Designing an antibody Fv against a bacterial XRE family regulator

The target is a bacterial transcriptional regulator of the XRE family, or possibly one domain of it: MIRCHLGRLLGERKLKISDVARDTGINRGTLTRLYQETVERIEVDAIDRLCRYLGVTVADLLEYQPEE

The starting antibody Fv, numbered sequentially along each chain: VH: QVQLVQSGAEVKKPGASVKVSCKASGYTFTKYHIHWVRQAPGQGLEWMGYIIPSKGDTKYNEKFKGKATMTSDTSASTAYMELSSLRSDDTAVYYCARELEDGLGFGYWGQGTTVTVSS VL: DIVMTQSPSTLSASVGDRVTITCKASQSVYSDLAWYQQKPGKAPKLLISDASTLQSGVPSRFSGSGSGTEFTLTISSLQPDDFATYFCQQLSSLPYTFGQGTKLEIK

Structure prediction before any mutation:
Amino acid sequence: MIRCHLGRLLGERKLKISDVARDTGINRGTLTRLYQETVERIEVDAIDRLCRYLGVTVADLLEYQPEE
Amino acid sequence: QVQLVQSGAEVKKPGASVKVSCKASGYTFTKYHIHWVRQAPGQGLEWMGYIIPSKGDTKYNEKFKGKATMTSDTSASTAYMELSSLRSDDTAVYYCARELEDGLGFGYWGQGTTVTVSS
Amino acid sequence: DIVMTQSPSTLSASVGDRVTITCKASQSVYSDLAWYQQKPGKAPKLLISDASTLQSGVPSRFSGSGSGTEFTLTISSLQPDDFATYFCQQLSSLPYTFGQGTKLEIK
């Protein structure tokens, strides 16, 4: 399964989803679904904008966890 | 009390350019994006792009890259859209719009600016 | 681009009728869908956000439903003021595309 660490990254920086939407231009629905880990589809451009905004790598944002 | 007031109708010849303004009031201008939407006569709505006023960053619908240039002046709480190299098929009503506070729809619209391109 | 297809393109109905307009997305837009009403010479007016959330000042005879790829706008009892063109718009992925519109004509 793919895990998304957006919730932790925002908490560490004391950022709200609304701050991210304002500053990155990413749709709030997409950010909410990334935060809740319910997204089914993500644009590469959105990943790029999030990584630039948060100062992280793709691996910091998204992690593959093999099922057992 | 959120209001978007656009500049007046324009009549232009092919090859000219036009700059439409959208003055915002009733909210903190830099807090929300300004979107631009086109409607050709008798046609539907087309999303053209947005500007992030706090940064000046833009996102364009690929269809309008090279045609439209979106800018803003935060000291005047005003967004602008310039259309270059006008053609007759650029004749349309152009709207500015602001999203709802939760981002789930365009709740606030300017009155529209009619741009007519004719020889 | 996510293509939004409305049906029907034109609808004739009488005052008091129940009217349903459908909007289909070429791929899932979750619930990120808005419905607009537009009267001639006027800017669009937001009726419904997030697929089903009725906007303030919009009559309760309007309702929206659906998720994923198929959405409906329903007017439970058509009034003369409802003569207009209706558009759906997805807000899930750039570009934020609109449906082609449904013109509602009152008989």

All structures and outcomes here come from computation, and none has been measured in an experiment.

Would heavy S54G with light Y30R help or hurt the interaction with the target? Heavy S54 only grazes target D23, while light Y30 rests against target R33 and E40 and hydrogen bonds to the backbone of E40 and R41. The pair is predicted to hurt. The variant cannot be placed on the target with confidence. An arginine near target R33 and R41 may be repelled, but its effect cannot be separated from that of the glycine.

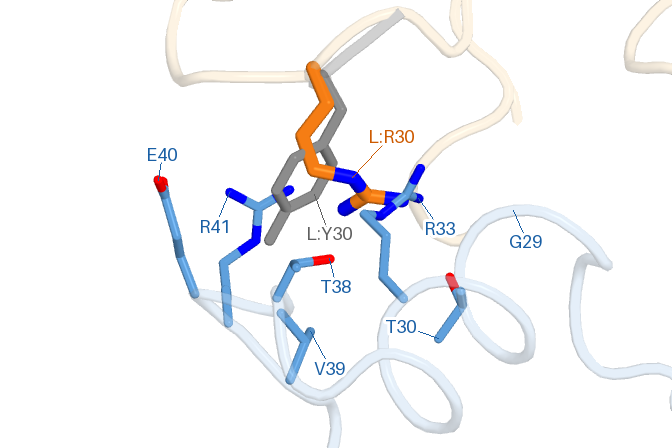
Light Y30R laid onto the starting pose near target R33, E40 and R41, with the old side chain gray, the new one orange and target residues blue. In every panel, a dashed line is a polar contact in that particular model; the text goes by what most predictions agree on, which may be fewer bonds.

Is a variant with light Y30D alone worse at binding than the template, the best design so far? It replaces the same CDR-L1 tyrosine that lies against target R33 and E40. Yes, it is predicted to be worse, and no reliable pose emerges. A negative charge might seem suited to the nearby arginines, but aspartate probably lacks the surface and reach to stand in for tyrosine.

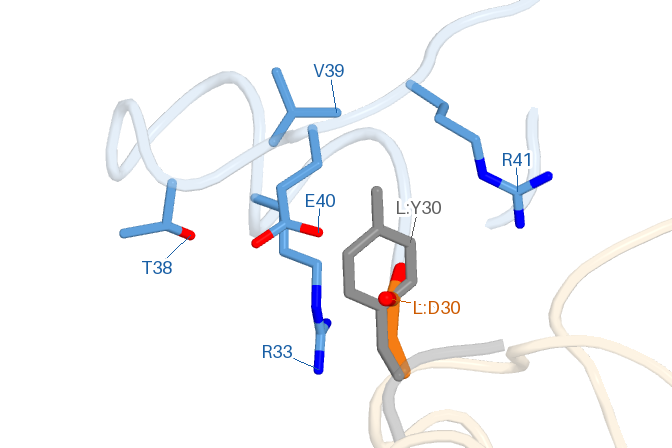
Light Y30D near target R33, E40 and R41.

With light Y30F and light S92G, is binding tightened or loosened? The first removes the hydroxyl from the tyrosine that bonds to the backbone of target E40 and R41, and the second replaces a serine that lightly brushes target N27, T30, R33 and R41. Loosened, by the look of the prediction, which leaves the pose uncertain. The ring alone may not be enough at light 30, though glycine could also make CDR-L3 too flexible.

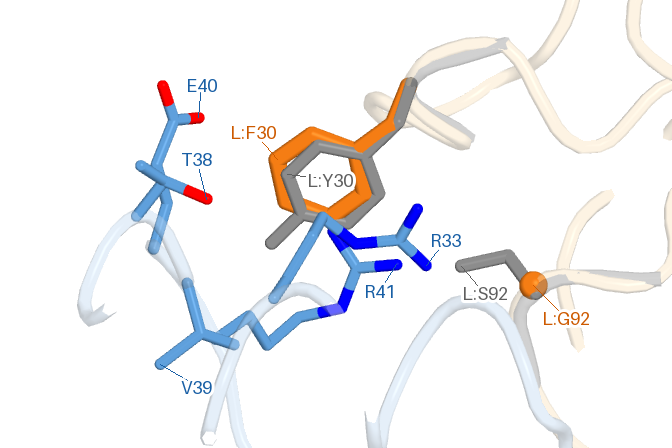
Light Y30F and S92G laid onto the template's pose near target R33, E40 and R41.

Is light D32N worth making? This CDR-L1 aspartate forms a salt bridge with target R33. Probably not, since binding is predicted to fall. There is no trustworthy pose to inspect, but asparagine keeps nearly the same shape while dropping the charge, which suggests that the charge pairing with R33 matters.

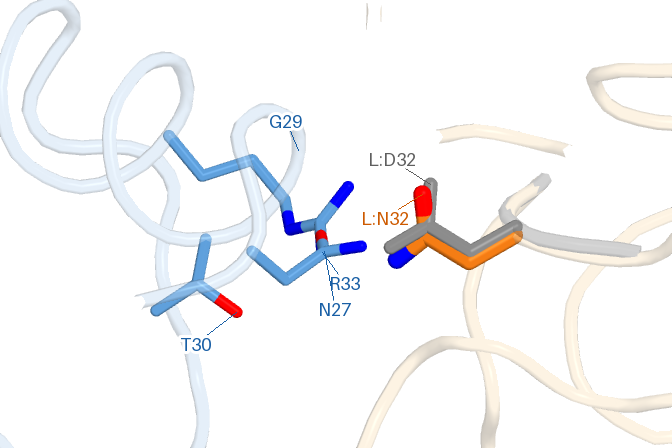
Light D32N laid onto the template's pose near target N27, G29, T30 and R33.

Would light L94T help or hurt? This CDR-L3 leucine makes only marginal contact with target E43 and R49. It is predicted to help greatly, and the variant becomes the template. The threonine hydrogen bonds to target E43 through both its side chain and its backbone. Elsewhere, heavy I52 settles against target G25, the heavy T58 backbone bonds to target R49, light Q27 bonds to target R41, and heavy K59 is no longer close to the like charge of R49. A small polar residue probably suits this charged patch better than leucine and may let both chains seat more closely.

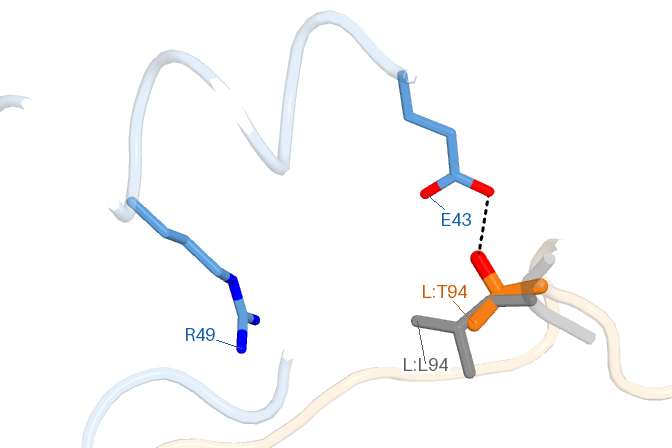
Light L94T near target E43 and R49.

Is the variant with heavy Y50S and light L91N worse at binding than the new template? Heavy Y50, in CDR-H2, lies against target G25 and hydrogen bonds to its backbone and to target R49, while light L91 bonds through its own backbone to target N27. Yes, it is predicted to be far worse. Light N91 keeps the backbone bond, but heavy S50 makes no lasting contact. Heavy K59 gives up its salt bridge with target D45, bonding instead to the G25 backbone and leaning on R49. The missing tyrosine is the likelier cause, though this pair does not isolate it.

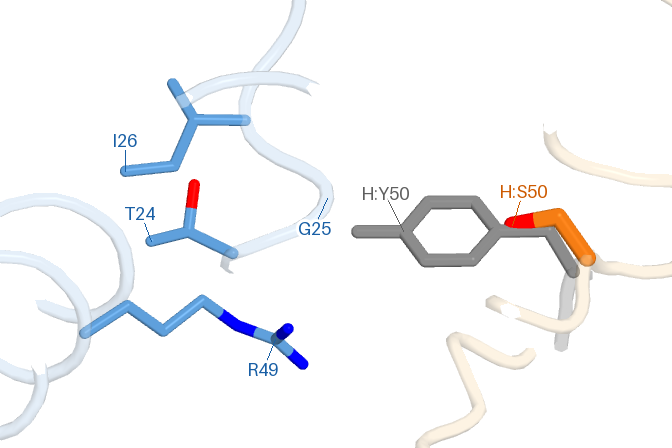
Heavy Y50S near target T24, G25, I26 and R49.

With heavy K31Y and heavy K55E, is binding tightened or loosened? In the template, K31 in CDR-H1 just reaches target R22, and K55 in CDR-H2 rests on target D23. Greatly loosened, according to the prediction, and the variant finds no convincing pose. A glutamate beside D23 could be repelled, but either mutation might be responsible.

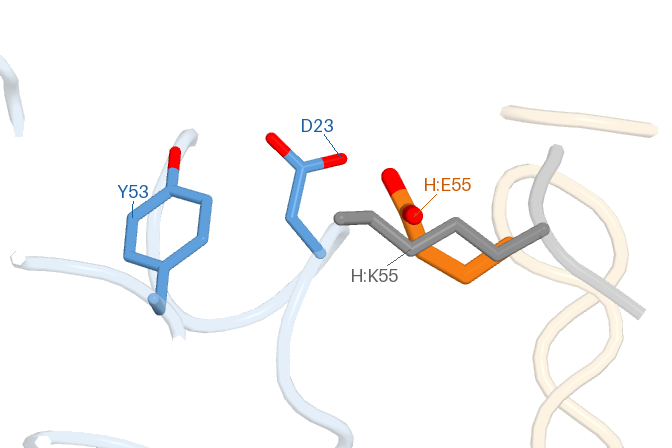
Heavy K55E near target D23 and Y53.

Is it worth combining heavy L104E with light T94Y? Heavy L104, in CDR-H3, sits against target N27, and light T94 hydrogen bonds to target E43. Not for binding, where little change is expected, so the template stays. Heavy E104 bonds to the backbone of target G29. Light Y94 bonds to the backbone of target G25 and, along with light Y96, presses against N27. Heavy K59 gains a salt bridge with E43, while light Y30 loses its bond to the target E40 backbone. The new contacts may roughly repay the loss of the threonine's bonds.

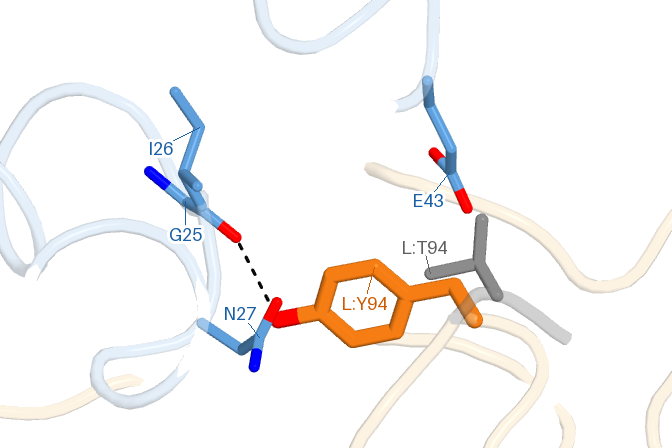
Light T94Y near target G25, I26, N27 and E43.

Would heavy K31Y on its own help or hurt? The lysine has only a glancing contact with target R22. It is predicted to hurt badly, leaving no dependable pose. So faint a contact does not explain the loss. This mutation could, however, account for the earlier result with heavy K55E, so the glutamate's own effect remains unknown.

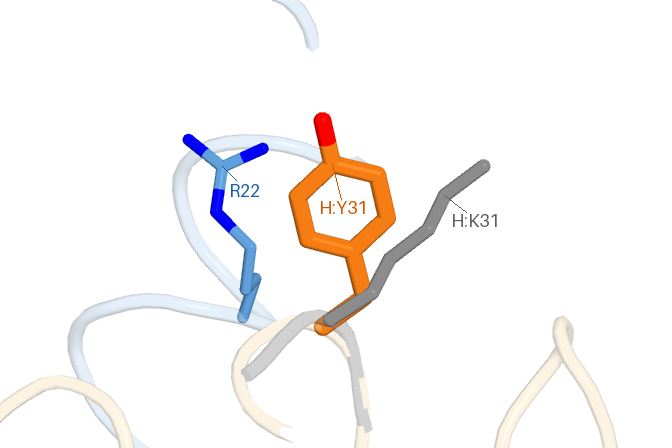
Heavy K31Y near target R22.

Is the variant with heavy K31Q and heavy K59Q worse at binding than the template? K31 skims target R22, and K59 in CDR-H2 forms the salt bridge with target D45. Yes, its computed binding is far worse, and its placement is uncertain. Neutral glutamine cannot keep the salt bridge, which is a plausible cost, but heavy 31 has already proved sensitive and may contribute too.

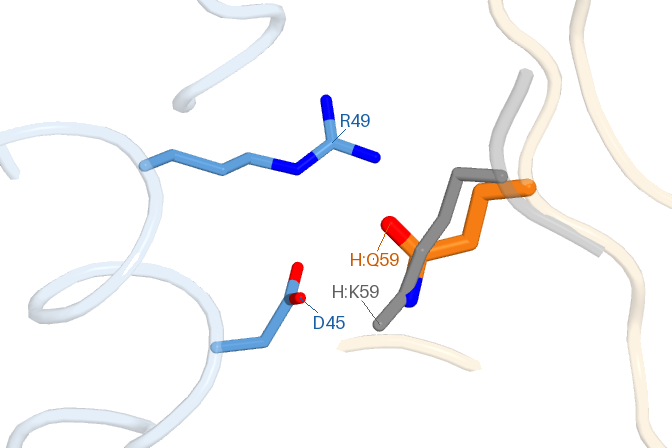
Heavy K59Q near target D45 and R49.

With heavy Y50W and heavy K59D, is binding tightened or loosened? Y50 holds target G25 and R49, and K59 pairs with target D45. The prediction has it much loosened, with no credible pose. Aspartate would put a negative charge near D45, and tryptophan is bulkier than tyrosine and lacks its hydroxyl. Either or both could be to blame.

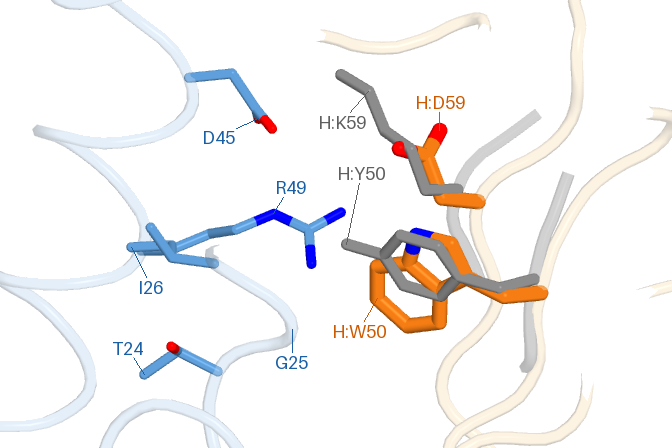
Heavy Y50W and K59D near target G25, D45 and R49.

Are light D32S and light Y96F worth making together? D32 pairs with target R33, while Y96 in CDR-L3 scarcely meets target G25 and N27. Probably not, as binding is predicted to fall steeply. The variant cannot be positioned reliably. Like asparagine before it, serine removes the charge facing R33, although the lost hydroxyl at light 96 may also count.

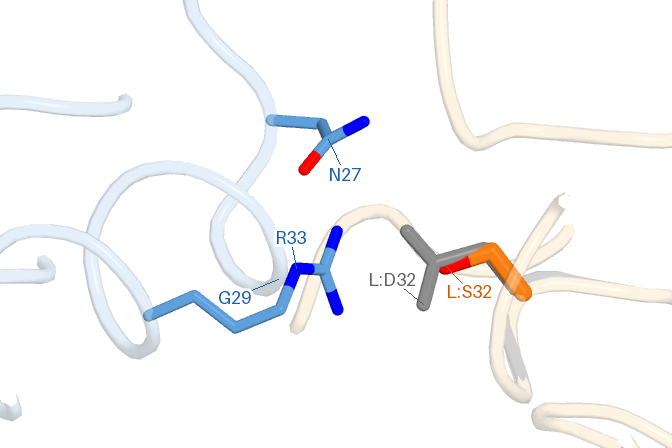
Light D32S laid onto the template's pose near target N27, G29 and R33.

Would heavy H33N with heavy K55N help or hurt? H33, in CDR-H1, hydrogen bonds to the backbone of target A21 and R22 and lies against G25, while K55 rests on target D23. The pair is predicted to help, and both mutations join light L94T in the template. Heavy N33 makes only faint contact with the histidine's former partners, but heavy N55 bonds to the D23 backbone, and neighboring heavy S54 gains a hydrogen bond to D23. A better polar fit around D23 may outweigh the lost contacts, though neither mutation can be credited alone.

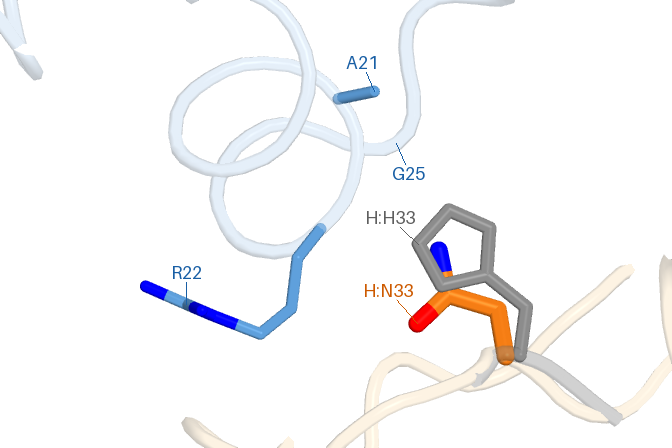
Heavy H33N near target A21, R22 and G25.

Is the variant with heavy T58W and light L91Y worse at binding than this template? Both old residues hydrogen bond through their backbones, heavy T58 to target R49 and light L91 to target N27. No, it is predicted to be better, and both mutations are carried forward. The backbone bonds survive, heavy S54 now nestles against target R22, and light D32 gains a hydrogen bond to N27. In exchange, heavy L104 and light S92 lose contacts with N27, light Q27 stops resting on target R41, and heavy K59 is again near the like charge of R49. Neither new ring makes a clear contact of its own, so the benefit may be indirect, perhaps through loop shape.

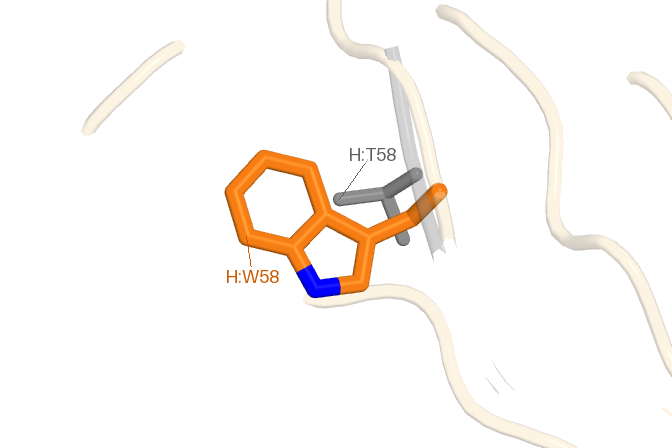
Heavy T58W, with no target residue near enough to be drawn.

With heavy Y50S alone, is binding tightened or loosened? The tyrosine still covers target G25 and bonds to its backbone and to target R49. Loosened, by the look of the prediction. Serine again holds no stable contact, and heavy K59 again trades its salt bridge with target D45 for a bond to the G25 backbone. This suggests that the tyrosine both grips the target and helps keep K59 directed toward D45.

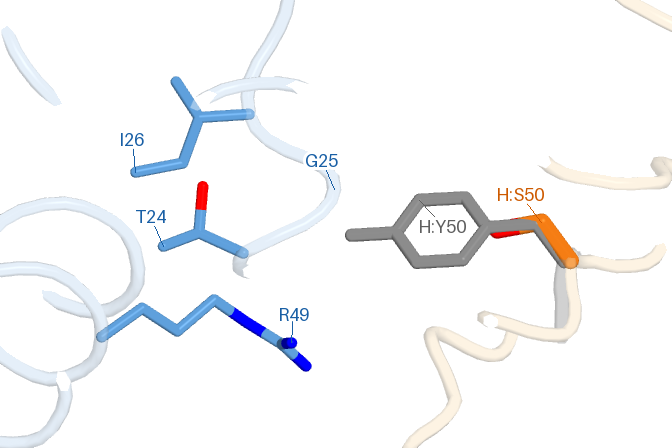
Heavy Y50S near target T24, G25, I26 and R49.

The best design overall carries heavy H33N, K55N and T58W with light L91Y and L94T. Its interface is modelled with confidence, and it is predicted to bind far better than the starting Fv.

Its sequence: VH: QVQLVQSGAEVKKPGASVKVSCKASGYTFTKYNIHWVRQAPGQGLEWMGYIIPSNGDWKYNEKFKGKATMTSDTSASTAYMELSSLRSDDTAVYYCARELEDGLGFGYWGQGTTVTVSS VL: DIVMTQSPSTLSASVGDRVTITCKASQSVYSDLAWYQQKPGKAPKLLISDASTLQSGVPSRFSGSGSGTEFTLTISSLQPDDFATYFCQQYSSTPYTFGQGTKLEIK

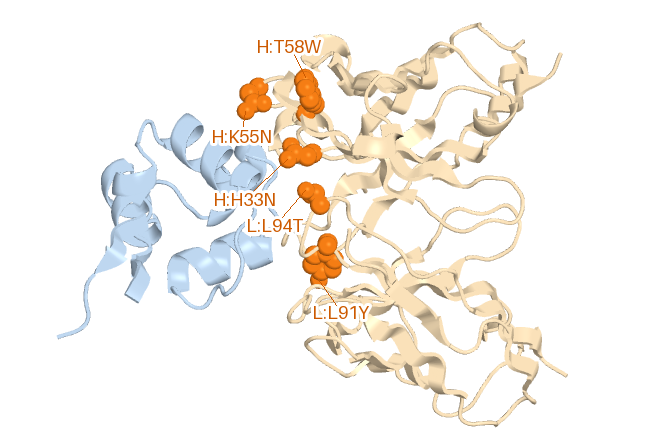
The whole final complex, with the target pale blue, the binder pale orange and the side chains that differ from the start shown as orange spheres.

Against this target, the predictions favor tyrosines at light 30 and heavy 50, where they combine packing with hydrogen bonds to the target's loop backbone, at E40 and R41 for the first and G25 for the second. They also favor matched charges: light D32 against target R33 and, less certainly, heavy K59 against target D45. In the best design, heavy D57 also pairs with target R49 and R52, though no variant tests it.

Near the target's acidic residues, the predictions favor small polar side chains, most clearly threonine at light 94 beside E43, and probably heavy S54 and N55 beside D23. Asparagines at heavy 33 and 55 are supported only as a pair, as are the aromatic residues at heavy 58 and light 91, where the backbone makes the contact.

The predictions argue against shrinking either key tyrosine, putting a charge at light 30, or removing the charge at light 32 or heavy 59. They also favor keeping lysine at heavy 31, where a tyrosine is costly even though the lysine hardly meets the target.